# An antibody Fv against a response regulator receiver domain

Our target was a protein containing a response regulator receiver domain. The site lay mainly on two helices, with neighbouring strand and loop residues.

Here was the target sequence: MAKEILLIDDDAITNFLNQNLIEQKIKGIPISIFYNGLEGLKYIKNNPDKHYIVFLDINMPVMNGWEFIEAVDSLTVETNVEIHVLTSSINPGDRERANGLPNVDSFIEKPLDELAMESFMVAKLKKPL

And here was our starting Fv: VH: EVKLQESGAELVKPGASVKLSCKASGYTFAEDLIDWVKQRPGQGLEWIGNINPNTRYTNYNEKFKNKATLTVDTSSSTAYMQLSSLTSDDSAVYYCAREVSTRGGGKLVTERFWGQGTSVTVSS VL: DIVMTQSQKFMSTSVGDRVSITCKASQNIFELLSWYQQKPGKSPKPLIYWTTRRATGVPDRFTGSRSGTDFTLTISNVQSEDLADYFCEQEFRTPDTFGAGTKLELK

Predicted structure:
């Protein structure tokens, strides 16, 4: 099953910086950028033959990150979706909420940096499909 | 201008097969999905499935899995749907539609673009 | 499969009226609902996508709204060219499914 990385964040500068960092660390996995949860959700629904690694902002227009997480969990199509929350939220309840959701694989405070990427590369990309 | 040109009306016998075509122009054919939709006279619409022209991945409504076969020819920017073992229930207008599946870039518009439809009549 | 119910098969109206066409989803589909207009012998024409967003070229007298799993297409100041069939569609969960349609007629 082919892998694809999704960057779902309404901030174009953040998406650009994260894409550049990920491309430096991970070769041969395509990266797609979406500016809200509905764009990302529709893409996953329409392309169910992939293993998705999603870096997901919480505070977004149209469909926020919490709504996205709920919607992905509700899909009947066989997809493998790893969700990594990547947010600048200062609300301590957001980390607790994410930790309580079985379909969320991690919670990362912005900015995404090289240490976080190296840690995720070792732990996540070695997972059996 | 985006255009989906569907093949002409078909009159076919029960038990036969028919292959409908949908020729795309005005966009990069491989970038977006082609959906197929059935409409019987005086009835609602039924989604048959779609195909990704780049990967050839097909996604079928289970109801149509043994009835319809979706293919593409990227060199001619044409999508096809073959309907097999035709019965009177297969008499309908069949539409193709372009559905956005493109990667990224802040696209907020995802409306489908529809062909003009192909009438299929199954008659003994 | 998600069932989309349009409980009114026909609605009568007059030019200049305000009419609301309803569609109920059998489960949560979030914002992934579209509205289509269809006239005899024509293909469906997109009106609304993502519950509230007007498709290209659609006049602002067409508006969409949502309350939970209940969706509404509202046509203000109905014009004679608005007399057509109207369908909802959910695009959240495969297979995509459509309502049976509501035909808007003159009184």
């Amino acid at each position: 099953m082919a892998k694809e990385i999704l960057l779902i964040d309404d901030d174009a500068i953040t998406n650009f910086l994260n894409q550049n960092l990920i491309e430096q660390k991970i070769k041969g996995i395509p990266i797609s950028i979406f500016y809200n949860g509905l764009e990302g959700l529709k893409y996953i629904k329409n392309n169910p033959d992939k293993h998705y690694i999603v870096f997901l902002d919480i505070n977004m227009p149209v469909m926020n990150g919490w709504e996205f997480i709920e919607a992905v969990d509700s899909l009947t199509v066989e997809t493998n979706v790893e969700i990594h929350v990547l947010t600048s939220s200062i609300n301590p309840g957001d980390r607790e909420r994410a930790n309580g959701l079985p379909n969320v694989d991690s919670f990362i405070e912005k900015p995404l940096d090289e240490l976080a990427m190296e840690s995720f590369m070792v732990a996540k990309l070695k997972k059996p499909l | 201008e985006v255009k989906l040109q569907e093949s002409g009306a078909e009159l076919v016998k029960p038990g036969a097969s028919v292959k409908l075509s949908c020729k795309a122009s005005g966009y990069t054919f491989a970038e977006d999905l082609i959906d197929w939709v059935k409409q019987r006279p005086g009835q609602g619409l039924e989604w048959i499935g779609n195909i990704n022209p780049n990967t050839r991945y097909t996604n079928y409504n289970e109801k149509f899995k043994n009835k319809a076969t979706l293919t593409v020819d990227t060199s001619s920017s044409t999508a096809y749907m073959q309907l097999s073992s035709l019965t009177s229930d297969d008499s309908a207008v069949y539409y193709c539609a372009r559905e956005v599946s493109t990667r990224g870039g802040g696209k907020l518009v995802t409306e489908r673009f529809w062909g003009q439809g192909t009438s299929v009549t199954v008659s003994s | 499969d998600i069932v989309m119910t349009q409980s009114q098969k026909f609605m009568s109206t007059s030019v200049g009226d305000r009419v609301s066409i309803t569609c109920k989803a059998s489960q949560n589909i979030f914002e992934l609902l579209s509205w289509y207009q269809q006239k005899p012998g024509k293909s469906p024409k997109p009106l609304i996508y993502w519950t509230t967003r007007r498709a290209t070229g659609v006049p602002d007298r067409f508006t969409g709204s949502r309350s939970g799993t209940d969706f509404t297409l509202t046509i203000s100041n109905v014009q004679s060219e608005d007399l057509a069939d109207y369908f909802c569609e959910q695009e959240f969960r495969t297979p995509d499914t459509f309502g049976a349609g509501t035909k808007l007629e003159l009184k």

Every structure and outcome came from computing and comparing predicted interfaces, and nothing was measured. Numbering is sequential along each chain. H: and L: mark the binder's heavy and light chains, and residues without a prefix belong to the target. Each round began from the best design so far, the reference.

## Round 1: H:Y57E + H:E99Y + H:R103Y

At the start, H:Y57 rested against P48 and D49, while H:E99 formed a salt bridge with K42 and a hydrogen bond with N46. H:R103 paired with E4 and hydrogen-bonded to Y43, close to the like-charged K50.

Predicted binding with these changes worsened sharply, and no reliable pose emerged. Losing the salt bridges may have mattered, but no single change could be blamed.

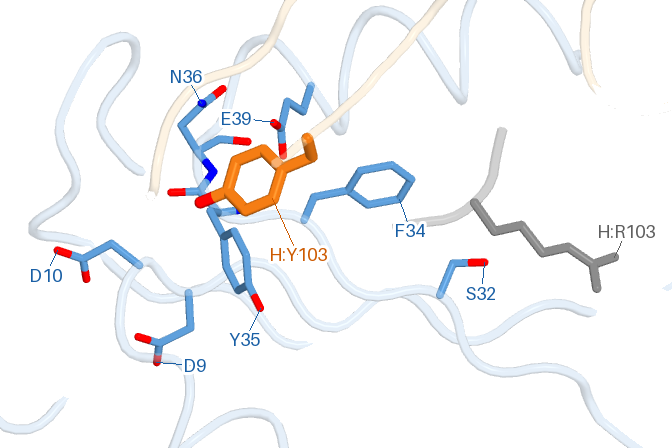
H:R103Y is laid onto the earlier pose near F34, Y35 and E39, with the old side chain gray, the new one orange and target residues blue. In every panel, a dashed line is a polar contact in that particular model; the text counts only contacts that most of the models share.

## Round 2: H:S101L

H:S101 only grazed Y43 and N47. With leucine there, binding was expected to be far poorer. The binder could not be placed with confidence, so perhaps the larger side chain fitted badly in these surroundings.

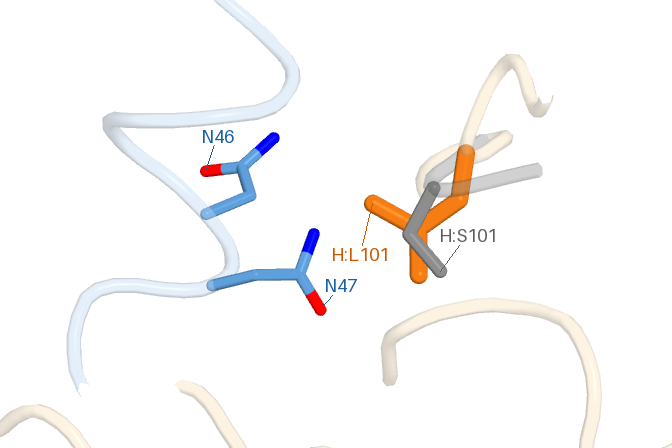
H:S101L is shown with N46 and N47.

## Round 3: H:R103P + H:G105E + L:D96N

H:R103 engaged E4 and Y43, H:G105 shared a backbone hydrogen bond with I33, and L:D96 formed a salt bridge with K45.

Against the reference, these changes were predicted to leave a poorer binder. The proline met F34 and E39, and nearby residues gained packing, but H:E105 and L:N96 merely brushed I33 and K45. The new packing probably did not repay the lost polar bonds.

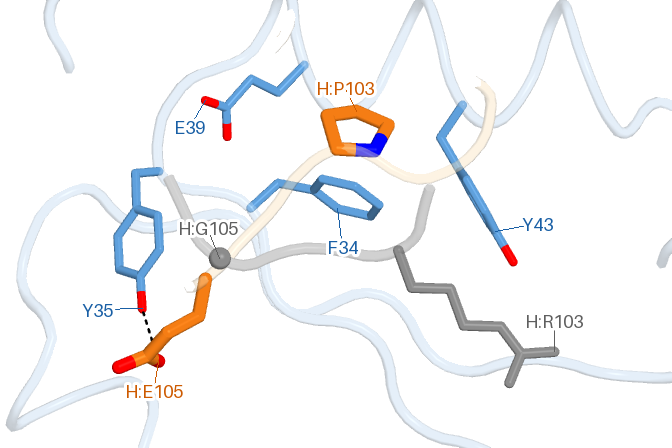
H:R103P + H:G105E is shown near F34, E39 and Y43, with the old binder laid onto the new pose.

## Round 4: L:F30M

L:F30 lay against M63, E70 and A71. The methionine variant's computed binding was far weaker than the reference's, with no dependable pose. Methionine is also hydrophobic, so the flat, rigid ring may have been what counted.

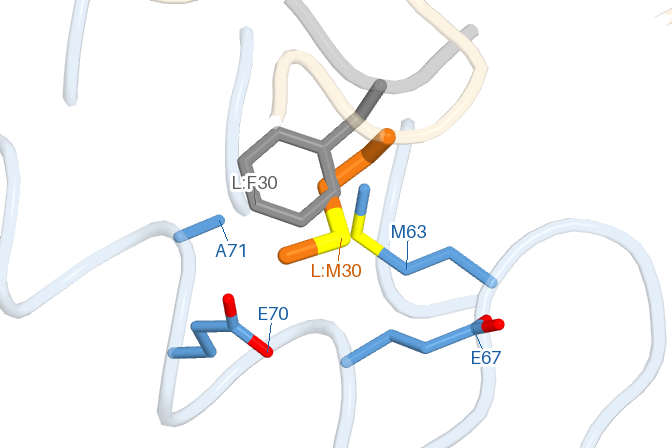
L:F30M is shown with M63, E70 and A71.

## Round 5: L:F30Y

Next, that same ring over M63, E70 and A71 gained a hydroxyl. Predicted binding with L:F30Y improved, and this became the reference.

Tyrosine stayed against M63 and A71 and hydrogen-bonded to E70, although L:L32 lost touch with L41. A ring with a polar tip seemed to suit a hydrophobic patch bordered by an acid.

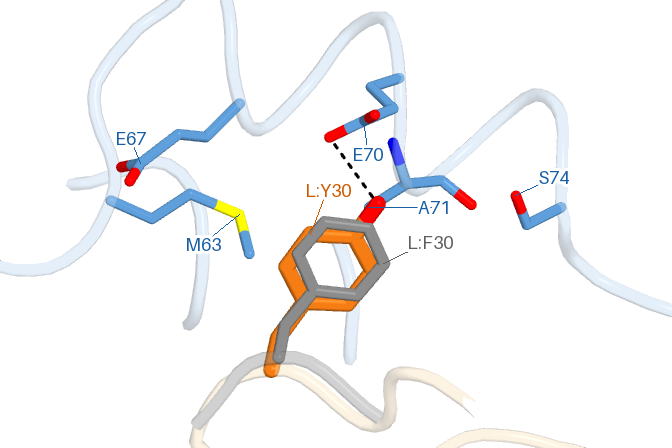
L:F30Y is shown with M63, E70 and A71.

## Round 6: H:N59S + H:K107H

H:N59 skimmed K45, P48 and V77, while H:K107 had no consistent partner. With both changed, binding was expected to be better, and we carried both forward.

H:S59 only grazed P48, but H:H107 settled against Y35 and E39, hydrogen-bonding to the latter. L:L32 and L:W50 also gained contact with K42. The histidine's contacts offered a plausible explanation, though neither change was tested alone.

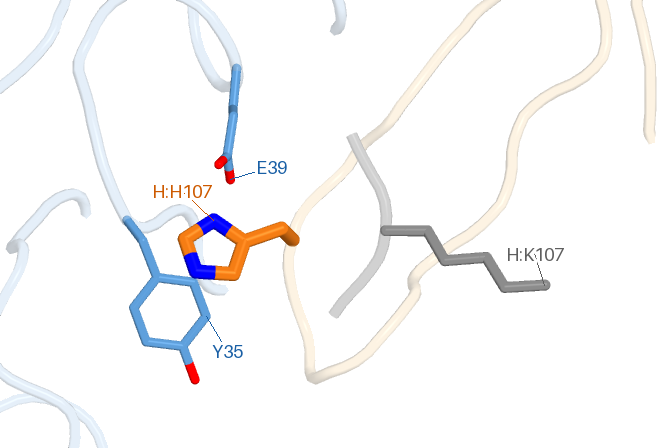
H:K107H is shown with Y35 and E39.

## Round 7: H:H107R + L:E91D + L:T94Y

H:H107 held Y35 and E39, and L:E91 paired with K42 while making a backbone hydrogen bond to K45. L:T94 touched V77 and made a backbone hydrogen bond to T76.

These changes were predicted to leave a poorer binder than the reference. L:D91 kept both bonds, but H:R107 scarcely reached E39, and L:Y94 leaned on K45 instead. The lost hydrogen bonds to E39 and T76 were a likely cost.

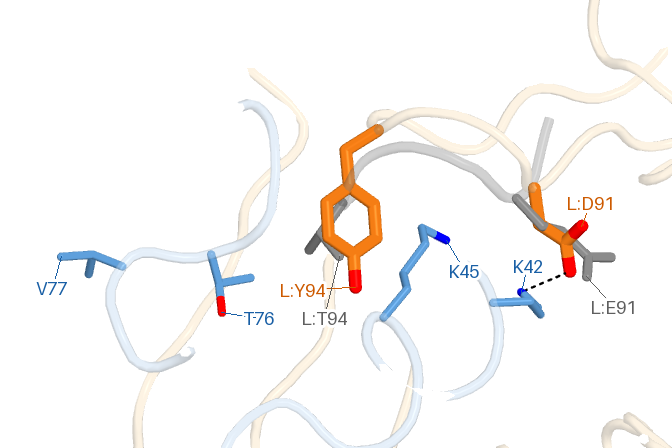
L:T94Y + L:E91D is shown with K42, K45, T76 and V77.

## Round 8: H:L33W + H:S101L + L:R93N

H:L33 rested on N46 and L:R93 on T76, while H:S101 had no lasting contact. This variant's modelled binding was stronger than the reference's, and all three changes stayed.

H:W33 hydrogen-bonded to the backbone of N46, and H:L101 lay against K42 and N46. L:N93 touched L75 and hydrogen-bonded to T76 and the backbones of S74 and T76, a job well suited to a short amide. H:D32 also gained a bond to N46, while some packing elsewhere was lost.

Remember that H:S101L alone had fared very badly. Its effect apparently depended on the rest of the binder.

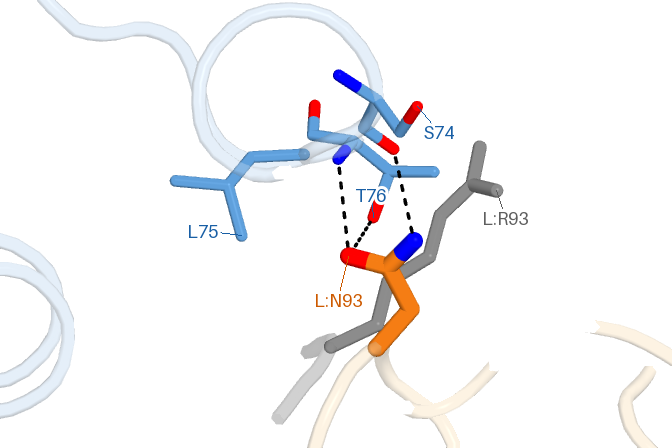
L:R93N is shown with S74, L75 and T76.

## Round 9: H:E99A + L:W50E + L:N93F

H:E99 paired with K42, L:W50 covered L38 and K42, and L:N93 held the stretch from S74 to T76. Predicted binding with these changes worsened greatly.

The pose moved. L:E50 formed a salt bridge with K42, but H:A99 lost contact and L:F93 only brushed K45. New heavy-chain contacts with D49 apparently could not make up for the dismantled ones.

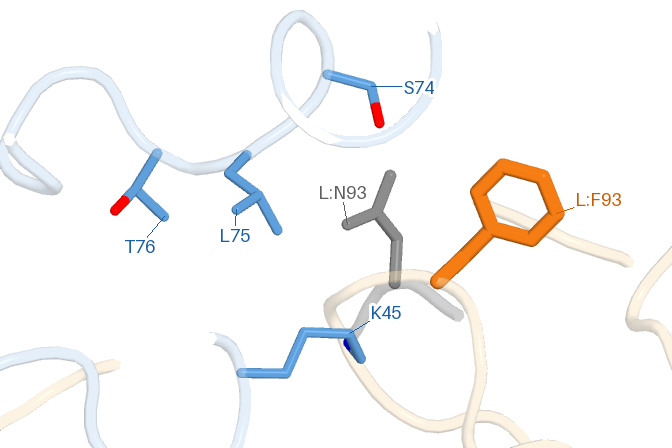
L:N93F is shown with K45, S74, L75 and T76.

## Round 10: L:N28L + L:Y30H

L:N28 grazed E70, while L:Y30 sat on M63, E70 and A71 and hydrogen-bonded to E70. With both changed, binding was expected to be comparable, and the reference stood.

L:L28 remained peripheral. L:H30 kept M63, A71 and the bond to E70, suggesting that another polar ring could do much the same job.

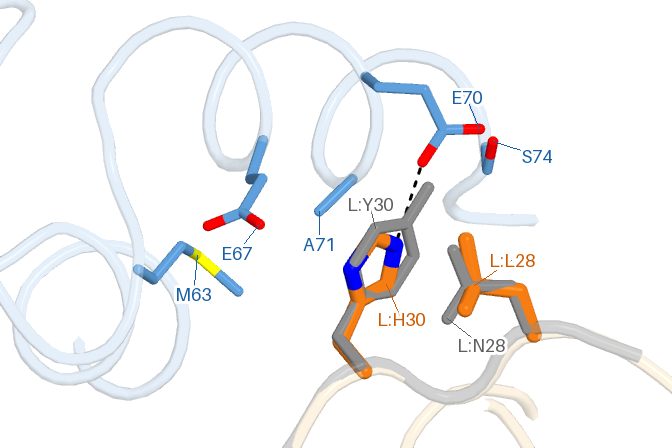
L:N28L + L:Y30H is shown with M63, E70 and A71.

## Round 11: L:L32W

L:L32 was tucked against L38 and K45. Tryptophan there was predicted to leave a far poorer binder than the reference.

The binder shifted, the tryptophan found no stable partner, and L:E91 lost its salt bridge with K42. Contacts with N46 went too. The double ring was probably too large for the space.

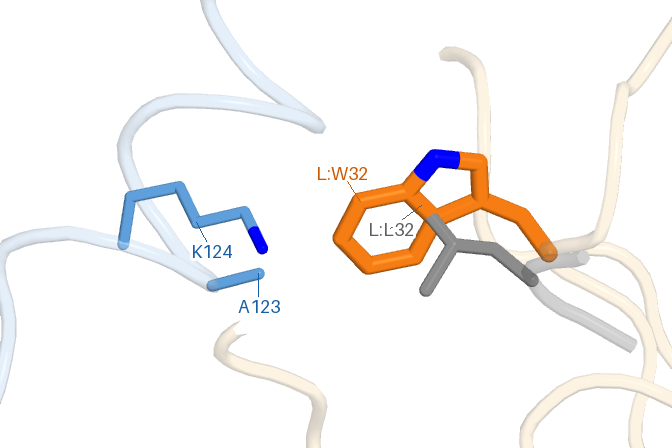
L:L32W is shown with A123 and K124, with the old binder laid onto the new pose.

## Round 12: H:H107F + L:L32F + L:E91D

H:H107 engaged Y35 and E39, L:L32 touched L38 and K45, and L:E91 bonded to K42 and K45. This variant's computed binding was much weaker than the reference's.

H:F107 met V62 instead. L:F32 added contacts with L41 and K42, yet neither L:D91 nor H:E99 kept a salt bridge with K42. Aspartate had kept its bridge in round 7, so crowding by L:F32 was one possible cause.

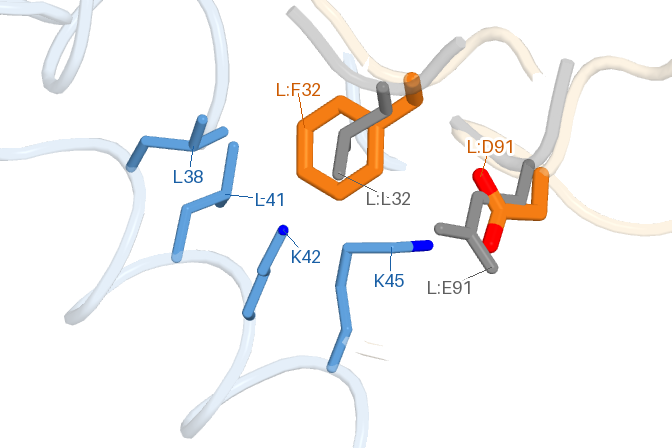
L:L32F + L:E91D is shown with L38, L41, K42 and K45.

## Round 13: H:E31R

H:E31 had no regular contact with the target. Predicted binding with H:E31R worsened.

Arginine just reached N47, while H:D32 lost its bond to N46 and H:L108 lost K42. Added positive charge may have been unwelcome near this lysine-bearing face, but the contacts gave no clear answer.

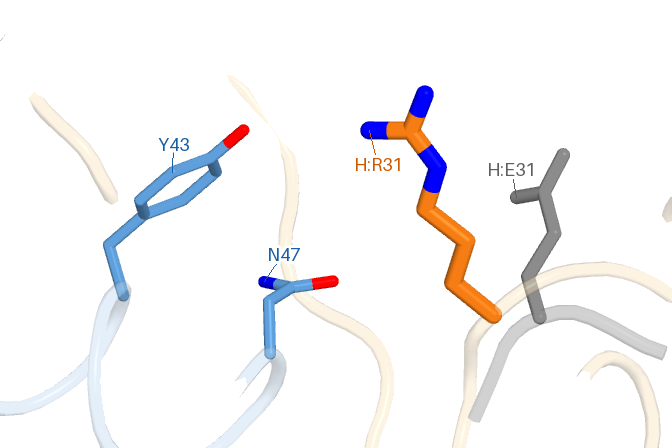
H:E31R is shown with Y43 and N47.

## Round 14: H:D32T + H:R103V

H:D32 hydrogen-bonded to N46, and H:R103 by now lay on F34 and bonded to the backbone of I33. With both replaced, binding was expected to be far poorer.

Neither new residue kept a steady hold on the target. Round 10 had also lost the H:D32 bond at little cost, hinting that arginine's reach mattered more, though it was not isolated.

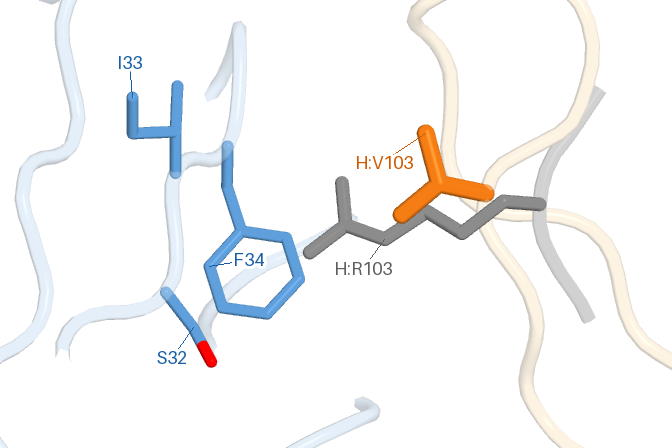
H:R103V is shown with S32, I33 and F34.

## Round 15: L:Y30N

L:Y30 still covered M63 and A71 and bonded to E70. The asparagine variant's predicted binding was far weaker than the reference's, and its pose was uncertain. A polar group without a ring was apparently not enough.

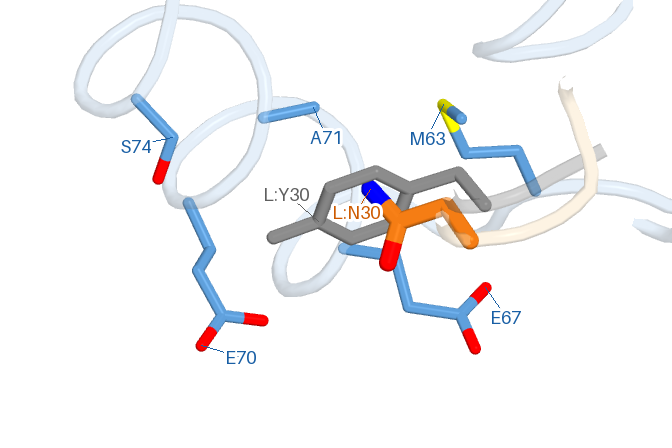
L:Y30N is laid onto the earlier pose near M63, E70 and A71.

## The final design and what this target wanted

The best design came from round 8 and carried H:L33W + H:N59S + H:S101L + H:K107H + L:F30Y + L:R93N. It was predicted to bind far better than the start, with a confidently modelled interface.

Here was its sequence: VH: EVKLQESGAELVKPGASVKLSCKASGYTFAEDWIDWVKQRPGQGLEWIGNINPNTRYTSYNEKFKNKATLTVDTSSSTAYMQLSSLTSDDSAVYYCAREVLTRGGGHLVTERFWGQGTSVTVSS VL: DIVMTQSQKFMSTSVGDRVSITCKASQNIYELLSWYQQKPGKSPKPLIYWTTRRATGVPDRFTGSRSGTDFTLTISNVQSEDLADYFCEQEFNTPDTFGAGTKLELK

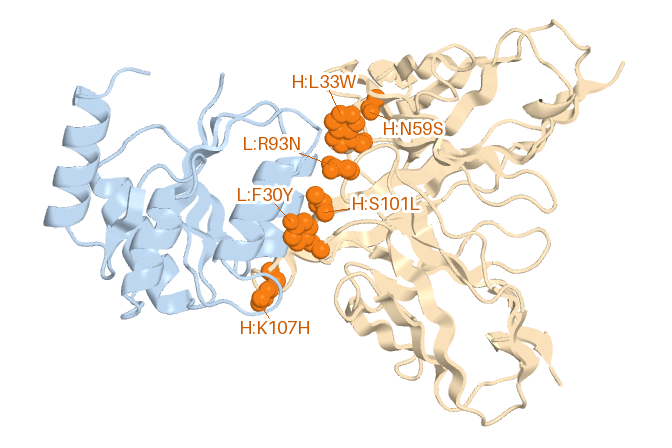
The whole final complex is shown with the target pale blue, the binder pale orange and side chains that differ from the start as orange spheres.

So what did the predictions favor? At the centre, they favored glutamates at H:99 and L:91 paired with K42, with L:W50 and a modestly sized L:L32 against L38. At L:30 they favored a ring over M63 and A71, ideally one able to hydrogen-bond to E70.

Around that core, the evidence came from combined changes. It favored histidine at H:107 for Y35 and E39, arginine at H:103 for I33 and F34, and a small amide at L:93 for S74 to T76, with H:D32, H:W33 and H:L101 gathered around N46.

The predictions argued against removing the ring at L:30, putting a bulky aromatic at L:32 or reversing the charge at H:31, and against giving up salt bridges and hydrogen bonds for extra packing.